# Fitting a nanobody to a face of grease and charge

The target is the peptidoglycan-associated lipoprotein from Kangiellaceae, and our site on it poses a problem of mixed chemistry. Hydrophobic side chains lie on exposed strands and loops, interspersed with glutamates and basic residues. A binder has to cover the greasy parts without stripping water from charges it cannot partner.

Target sequence: MKRSVQLLLALTAALTLAACSTTKPEEEQVDTSAQDAAAQAEAEALARQRAAEEAERQRIAALLENNVVYFDFDDDSIRSEYVELLEAHAKYIQSSGKSVVLEGHADERGTPEYNLALGERRAKSVAQLMRTYGVSDSSIEVISFGEEAPANPAHNEEAWQENRRVEIKYQ

Starting nanobody: QVQLQESGGGLVQAGGSLRLSCAASGSISNIKAMGWYRQAPGKQREFVAISYGVLSKYAGSVKGRFTISRDNAKNTVYLQMNSLEPEDTAVYYCNVRIGLSHYWGQGTQVTVSA

Predicted structure:
Amino acid sequence: MKRSVQLLLALTAALTLAACSTTKPEEEQVDTSAQDAAAQAEAEALARQRAAEEAERQRIAALLENNVVYFDFDDDSIRSEYVELLEAHAKYIQSSGKSVVLEGHADERGTPEYNLALGERRAKSVAQLMRTYGVSDSSIEVISFGEEAPANPAHNEEAWQENRRVEIKYQ
Amino acid sequence: QVQLQESGGGLVQAGGSLRLSCAASGSISNIKAMGWYRQAPGKQREFVAISYGVLSKYAGSVKGRFTISRDNAKNTVYLQMNSLEPEDTAVYYCNVRIGLSHYWGQGTQVTVSA
Repeated sequence: MKRSVQLLLALTAALTLAACSTTKPEEEQVDTSAQDAAAQAEAEALARQRAAEEAERQRIAALLENNVVYFDFDDDSIRSEYVELLEAHAKYIQSSGKSVVLEGHADERGTPEYNLALGERRAKSVAQLMRTYGVSDSSIEVISFGEEAPANPAHNEEAWQENRRVEIKYQ
Repeated sequence: QVQLQESGGGLVQAGGSLRLSCAASGSISNIKAMGWYRQAPGKQREFVAISYGVLSKYAGSVKGRFTISRDNAKNTVYLQMNSLEPEDTAVYYCNVRIGLSHYWGQGTQVTVSA
């Protein structure tokens, strides 16, 4: 960015010469409208940059407040809407030096043994995605609860969706 | 081979307290978690509490009344049960997780009389 300020040295002061017996010279006025416009444009660009940086910090902080990933029935695939959330957690793990336990859960449909394995696969899917973002194996532990620790014990689709989840627990 | 020994069950009046313990022995390197489940007559076995890493998790029906703790040097998990209610009557089972496997104790009876 080139910033140009043009100044003319005035040989006269900015005082009036009328009726006053002053000997002060009148100063020449310099047109700074282009310099003022450039300075204003630069200030506005900097303000937009600062606002964008603050918005990004707030967005990341909001992402880190969410510690649950939900799954579809009988599925251990991570929905695309959680990729950004998990990237934020992965970066936080790396920068903070903290470790996490990933808790896998299932809804009640099926056998306890099947759902224990499903919860394990769900937690491992989350762990694998975090590893692709650079989290070391030593920072992640996986544990499955299967159907045995429901978030909502009711017997309906709304409850079952709440139970099909992986929880991110910092240690 | 993994062996689990529960103790501390018994009969107690409502409002009373009991402390369960479960000691693990045998092939027990790399214990992932230790916890408690219970089974009332005619009901399915249900989760009560688990200790894993520095974390604990509780079933909603016992949160605030039961406290799980673990002595890693003794490979022993404890369940302090306070403010017991008749609905807490069940056989309580120790559960130990090593790798992907679950190991279960024989159970200890807890009976809470009105």

Numbering runs sequentially along each chain, with no antibody scheme. All structures and outcomes here are model predictions, untested by experiment.

At the start, the nanobody's CDR2 lies across the target's Val101, Glu103, Ile143 and Phe145. CDR3 reaches the helical residues Leu116 and Glu120, while framework residues meet Phe145 and Glu148. Each design changes the incumbent, the best binder so far.

## 1. Position 100

With asparagine in place of Leu100, predicted affinity holds steady. This CDR3 leucine rests against the target's Glu120, whereas asparagine only grazes Glu120 and Lys124. That packing seems to contribute little, and leucine stays.

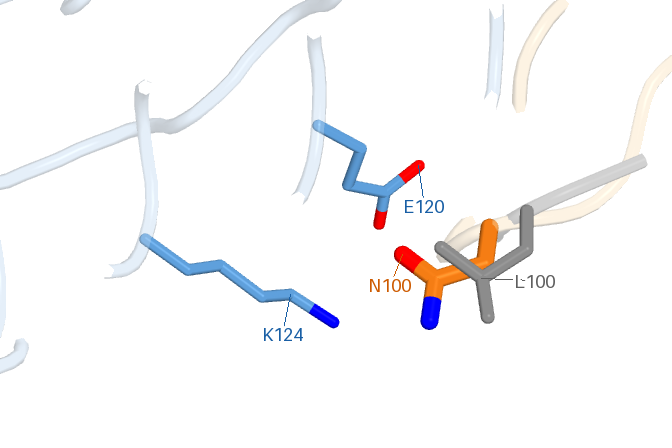
Asparagine in place of Leu100 near target Glu120 and Lys124, with the old side chain gray, the new one orange and target residues blue. Each close-up shows one of several predicted models, with close polar atoms joined by dashes; the text follows the consensus of the predictions, so the two can differ.

## 2. Position 97

The variant with tyrosine in place of Arg97 behaves as a compromised binder in the model. Tyrosine preserves this CDR3 residue's contact with target Ile143 and its hydrogen bond to the Ser144 backbone, and also reaches Leu116. Elsewhere, though, binder Tyr37 and Val54 lose their hydrogen bonds to target Glu148 and Gln171. Accommodating the ring may shift the whole interface. Arginine stays.

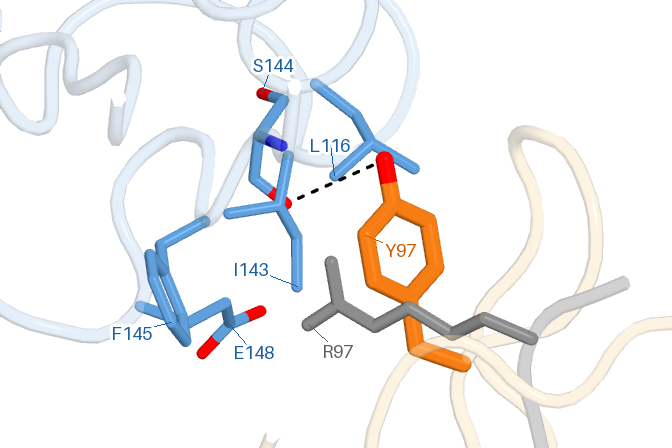
Tyrosine in place of Arg97, with target Leu116, Ile143 and Ser144.

## 3. Position 54

The design with serine in place of Val54 is predicted to bind more strongly than the incumbent. Valine, in CDR2, leans on the target's terminal Gln171 and hydrogen-bonds to it through the backbone. Serine retains that bond and adds one from its hydroxyl, plausibly a better match for so polar a neighbor. Ser54 carries forward.

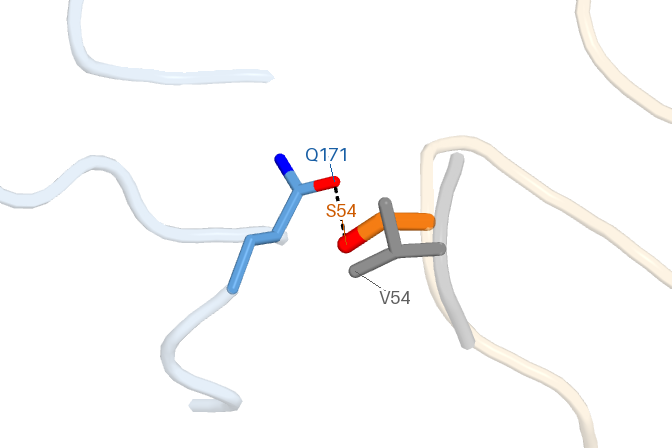
Serine in place of Val54 beside target Gln171.

## 4. Position 102

Per the model, arginine in place of His102 boosts affinity. From CDR3, histidine only brushes the target's Leu116 and Glu148. Arginine's longer chain lies against Leu116, and its charged tip forms a salt bridge with Glu148, apparently serving both kinds of neighbor at once. Arg102 joins the incumbent.

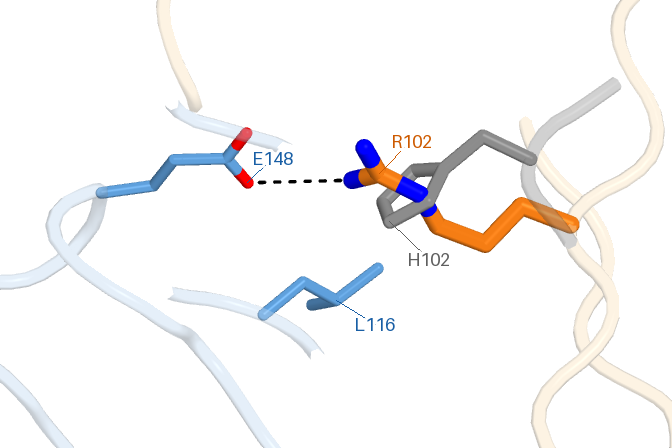
Arginine in place of His102, with target Leu116 and Glu148.

## 5. Position 53

Isoleucine in place of Gly53 is predicted to be highly unfavorable for binding. This CDR2 glycine hardly meets the target's Gln171, yet the variant has no reliable docked position. Contacts cannot explain the result, though a side chain that branches right beside the backbone might strain the loop. The change is dropped.

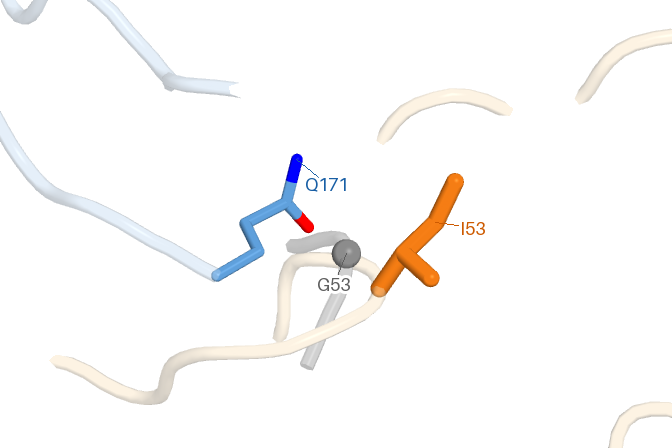
Isoleucine in place of Gly53 near target Gln171, overlaid on the earlier design's pose.

## 6. Positions 50, 52 and 54

With phenylalanine in place of Ile50, arginine in place of Tyr52 and leucine in place of Ser54, predicted affinity falls steeply. In the incumbent, Ile50 touches target Phe145 and Ser54 holds Gln171. Tyr52 spreads over Val101, Ile143 and Phe145 while hydrogen-bonding to Glu103. The model cannot place the variant convincingly, and we cannot tell which CDR2 change is responsible. None is kept.

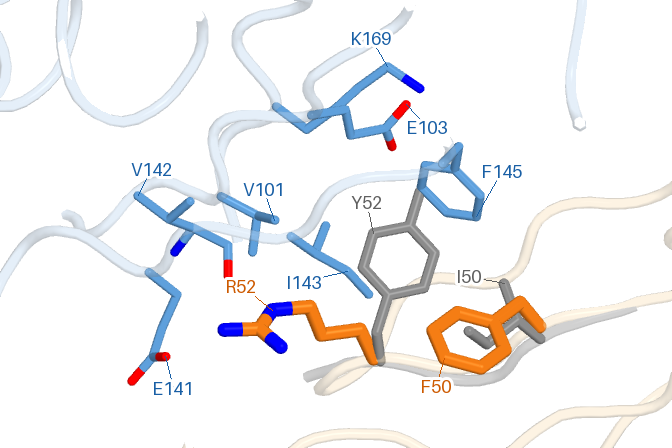
Arginine in place of Tyr52 and phenylalanine in place of Ile50, overlaid on the earlier pose near target Val101, Glu103, Ile143 and Phe145.

## 7. Position 102

The variant with leucine in place of Arg102 behaves as a severely compromised binder in the model. Leucine still covers target Leu116 but has no charge to offer Glu148. That glutamate pairs with the binder's Arg45 instead and loses its hydrogen bond from binder Tyr37. The rearrangement appears to be a poor substitute, so Arg102 stays.

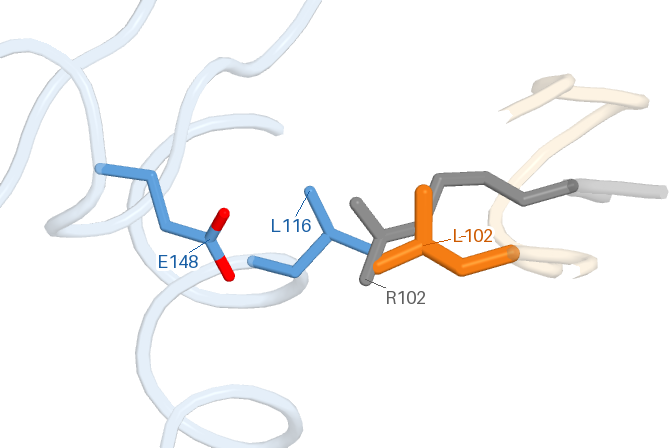
Leucine in place of Arg102, with target Leu116 and Glu148.

## 8. Position 55

The design with lysine in place of Leu55 is predicted to bind far more weakly than the incumbent. This CDR2 leucine nestles against the target's Val101, Lys169 and Gln171. Lysine gains a hydrogen bond to the Tyr170 backbone but leaves Val101 and brings positive charge toward Lys169. Lost hydrophobic cover and repulsion could both contribute. Leucine remains.

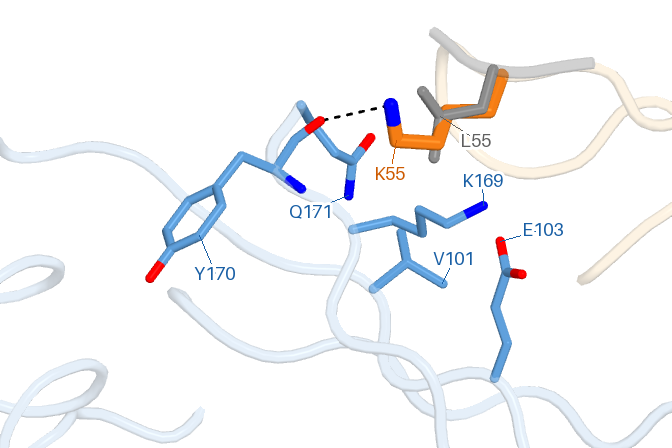
Lysine in place of Leu55 among target Val101, Lys169, Tyr170 and Gln171.

## 9. Position 57

Per the model, proline in place of Lys57 sharply lowers affinity. This CDR2 lysine forms salt bridges with target Glu103 and Glu167 and lies against Phe145, despite the like charges of Arg165 and Lys169 nearby. With proline, no dependable complex emerges. Proline both removes the charge and restricts the backbone, and either might matter. Lysine stays.

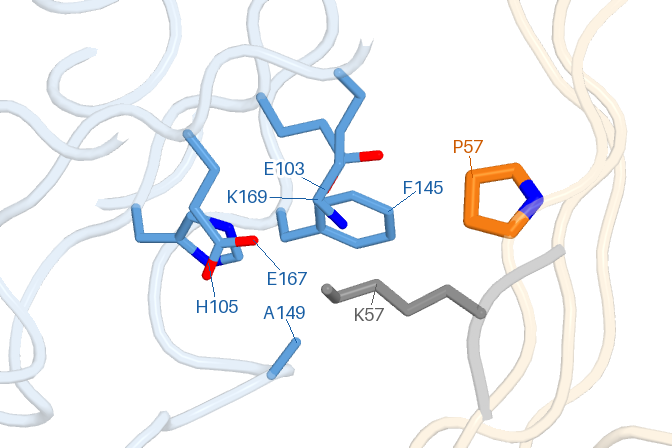
Proline in place of Lys57, with target Glu103, Phe145 and Glu167.

## 10. Positions 54, 57 and 100

Combining leucine in place of Ser54, histidine in place of Lys57 and lysine in place of Leu100 is predicted to be very unfavorable. Leu54 keeps the backbone bond to target Gln171, while Lys100 slips away from Glu120. His57 still touches Phe145 but bridges neither Glu103 nor Glu167. Those missing salt bridges are a likely cause, though this design cannot isolate them. The incumbent stands.

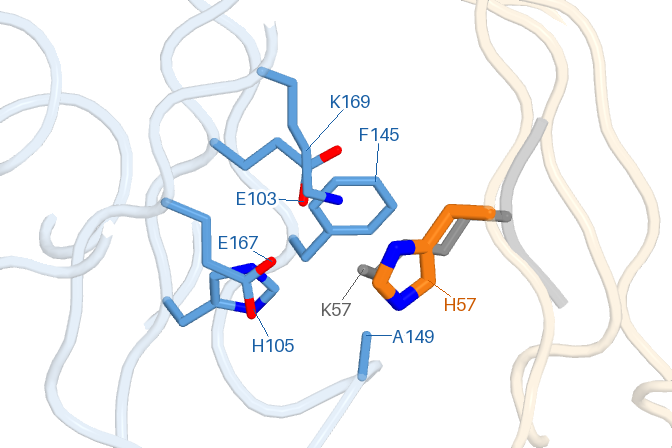
Histidine in place of Lys57, with target Glu103, Phe145 and Glu167.

## 11. Positions 56, 101 and 102

With alanine in place of Ser56, threonine in place of Ser101 and methionine in place of Arg102, predicted affinity goes down. Binder positions 56 and 101 make no lasting contact before or after. Met102 covers target Leu116 but gives up Glu148, which again turns to binder Arg45 and loses Tyr37's hydrogen bond. The echo of design 7 suggests the missing charge is at fault, though the other changes may contribute. All are set aside.

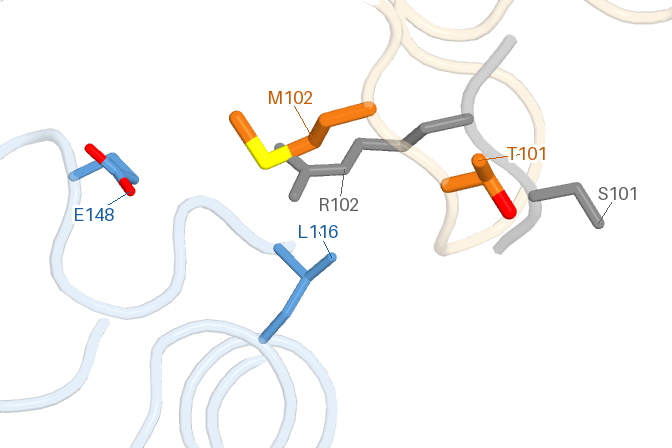
Methionine in place of Arg102 and threonine in place of Ser101, with target Leu116 and Glu148.

## 12. Positions 50, 52 and 97

The variant with proline in place of Ile50, valine in place of Tyr52 and leucine in place of Arg97 behaves as a badly compromised binder in the model. The original residues cover target Val101, Ile143 and Phe145 and hydrogen-bond to Glu103 and the Ser144 backbone. Their replacements yield no trustworthy pose, so blame cannot be divided. None carries forward.

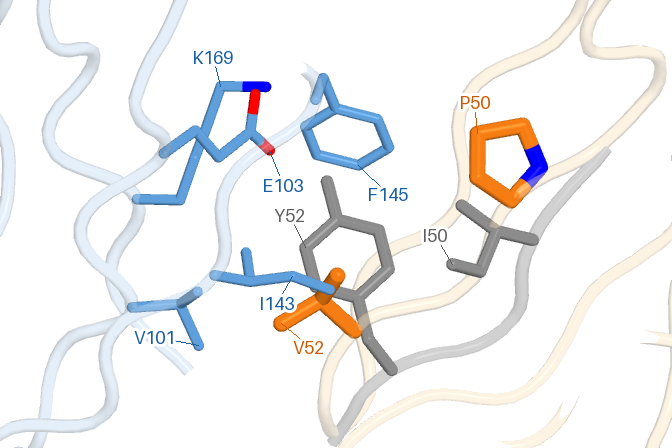
Valine in place of Tyr52 and proline in place of Ile50, overlaid on the earlier pose near target Val101, Glu103, Ile143 and Phe145.

## 13. Positions 50, 53 and 100

The design with methionine in place of Ile50, tyrosine in place of Gly53 and methionine in place of Leu100 is predicted to bind more strongly than the incumbent. Met50 and Met100 inherit the contacts with target Phe145 and Glu120, respectively. Tyr53 reaches Val101 and Glu141 and hydrogen-bonds to the Val142 backbone, while binder Lys32 settles against Ile143.

Tyrosine's fit suggests that bulk alone was not isoleucine's problem at position 53. No single change can claim the gain, and all three carry forward.

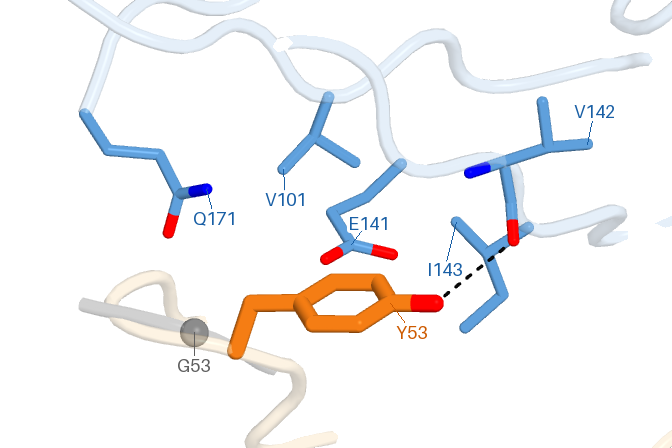
Tyrosine in place of Gly53, with target Val101, Glu141 and Val142.

## 14. Position 57

Per the model, valine in place of Lys57 greatly lowers affinity. Valine maintains contact with target Phe145 but cannot form the salt bridges to Glu103 and Glu167. Together with the proline and histidine designs, this points to positive charge as the lysine's main contribution. Lys57 stays.

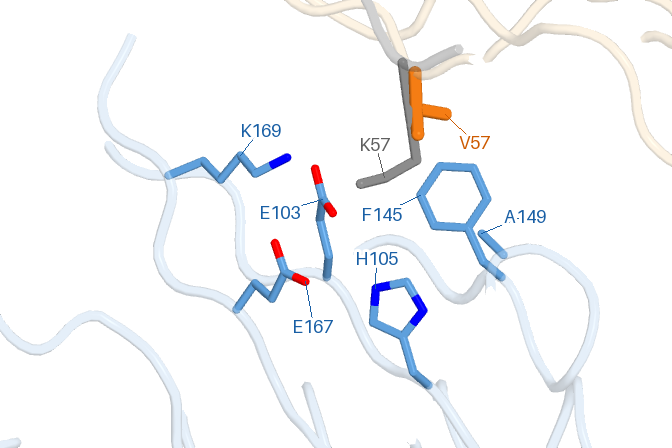
Valine in place of Lys57, with target Glu103, Phe145 and Glu167.

## 15. Positions 52, 53 and 54

Combining aspartate in place of Tyr52, asparagine in place of Tyr53 and threonine in place of Ser54 is predicted to be strongly unfavorable. The model finds no convincing way to dock this loop. The rings that covered target Val101, Ile143 and Phe145 are gone, and aspartate could repel Glu103, but these effects cannot be separated. The incumbent stands.

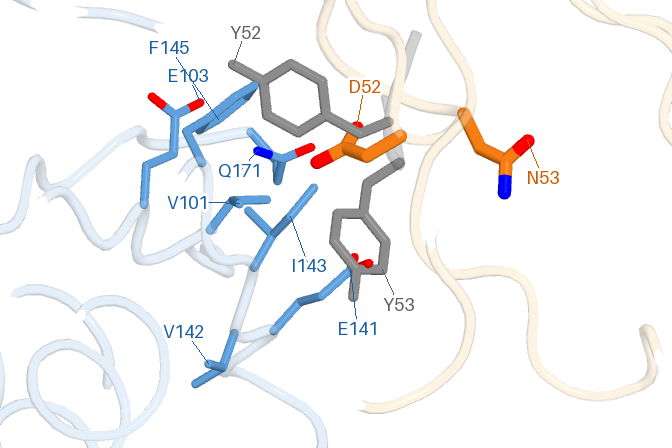
Aspartate in place of Tyr52 and asparagine in place of Tyr53, overlaid on the earlier pose near target Val101, Glu103, Glu141 and Phe145.

## 16. Position 53

With serine in place of Tyr53, predicted affinity stays about level. Serine gives up the packing on target Val101 and Glu141 and the bond to the Val142 backbone, but hydrogen-bonds to Glu141. The ring therefore seems dispensable, a reason not to credit it alone for design 13. Tyrosine is retained.

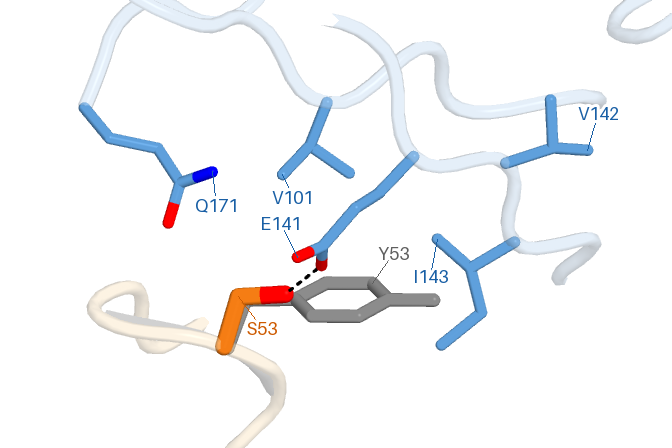
Serine in place of Tyr53, with target Val101, Glu141 and Val142.

## 17. Position 52

The variant with glutamine in place of Tyr52 behaves as a much poorer binder in the model. Glutamine touches only target Val101, abandoning Ile143, Phe145 and the hydrogen bond to Glu103. Binder Lys32 also loses Ile143 and a salt bridge to Glu120. This lone change suggests that the tyrosine anchors the interface, and it stays.

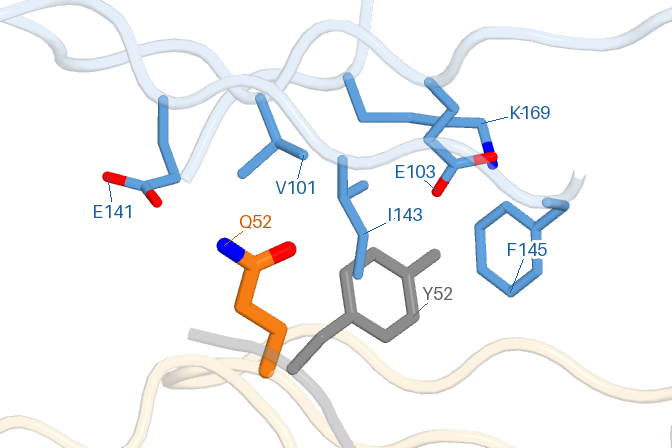
Glutamine in place of Tyr52, with target Val101, Glu103, Ile143 and Phe145.

## 18. Position 55

The design with phenylalanine in place of Leu55 is predicted to bind about as well as the incumbent. The ring keeps leucine's contacts with target Val101 and Lys169 and extends to Gln171. Elsewhere, gains and losses may cancel: binder Tyr52 hydrogen-bonds to Lys169, while binder Lys32 releases Glu120 and Ile143. Leucine stays.

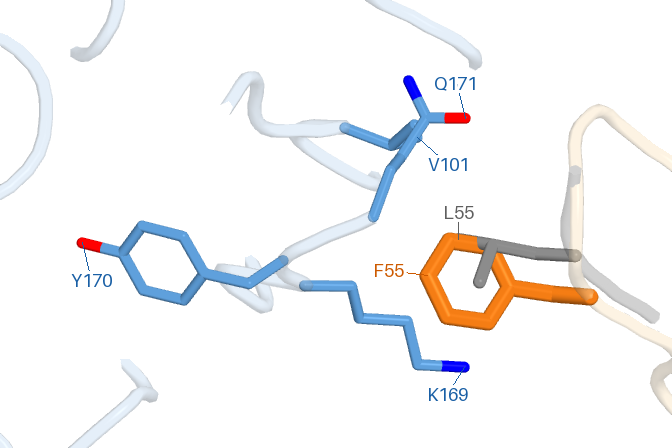
Phenylalanine in place of Leu55 among target Val101, Lys169 and Gln171.

## What this target wants

The best overall is design 13, which carries Met50, Tyr53, Ser54, Met100 and Arg102. It is predicted to bind far better than the starting nanobody, with a confidently modelled interface.

Final sequence: QVQLQESGGGLVQAGGSLRLSCAASGSISNIKAMGWYRQAPGKQREFVAMSYYSLSKYAGSVKGRFTISRDNAKNTVYLQMNSLEPEDTAVYYCNVRIGMSRYWGQGTQVTVSA

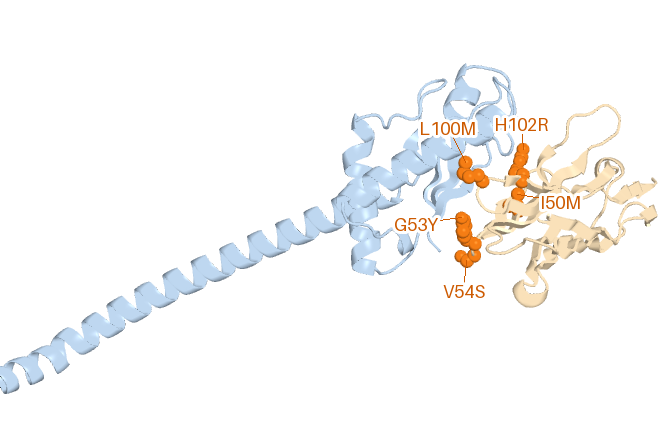
The final complex, with the target pale blue, the binder pale orange and side chains that differ from the start as orange spheres.

The predictions favor a binder that pairs hydrophobic cover with well-placed polar groups. Tyrosine at 52 spans the target's Val101, Ile143 and Phe145 while bonding to Glu103. Lysine at 57 meets Glu103 and Glu167, and arginine at 102 serves both Leu116 and Glu148, with framework Tyr37 and Phe47 alongside.

Around this core, the predictions favor a hydrophobic residue at 55, serine over valine at 54, and arginine over tyrosine at 97. There is more latitude at 53, which accepts tyrosine or serine, and at 100, where asparagine matches leucine.

The model argues against removing the positive charge at 57 or 102, giving up Tyr52, putting lysine at 55 beside the target's Lys169, or placing isoleucine at 53.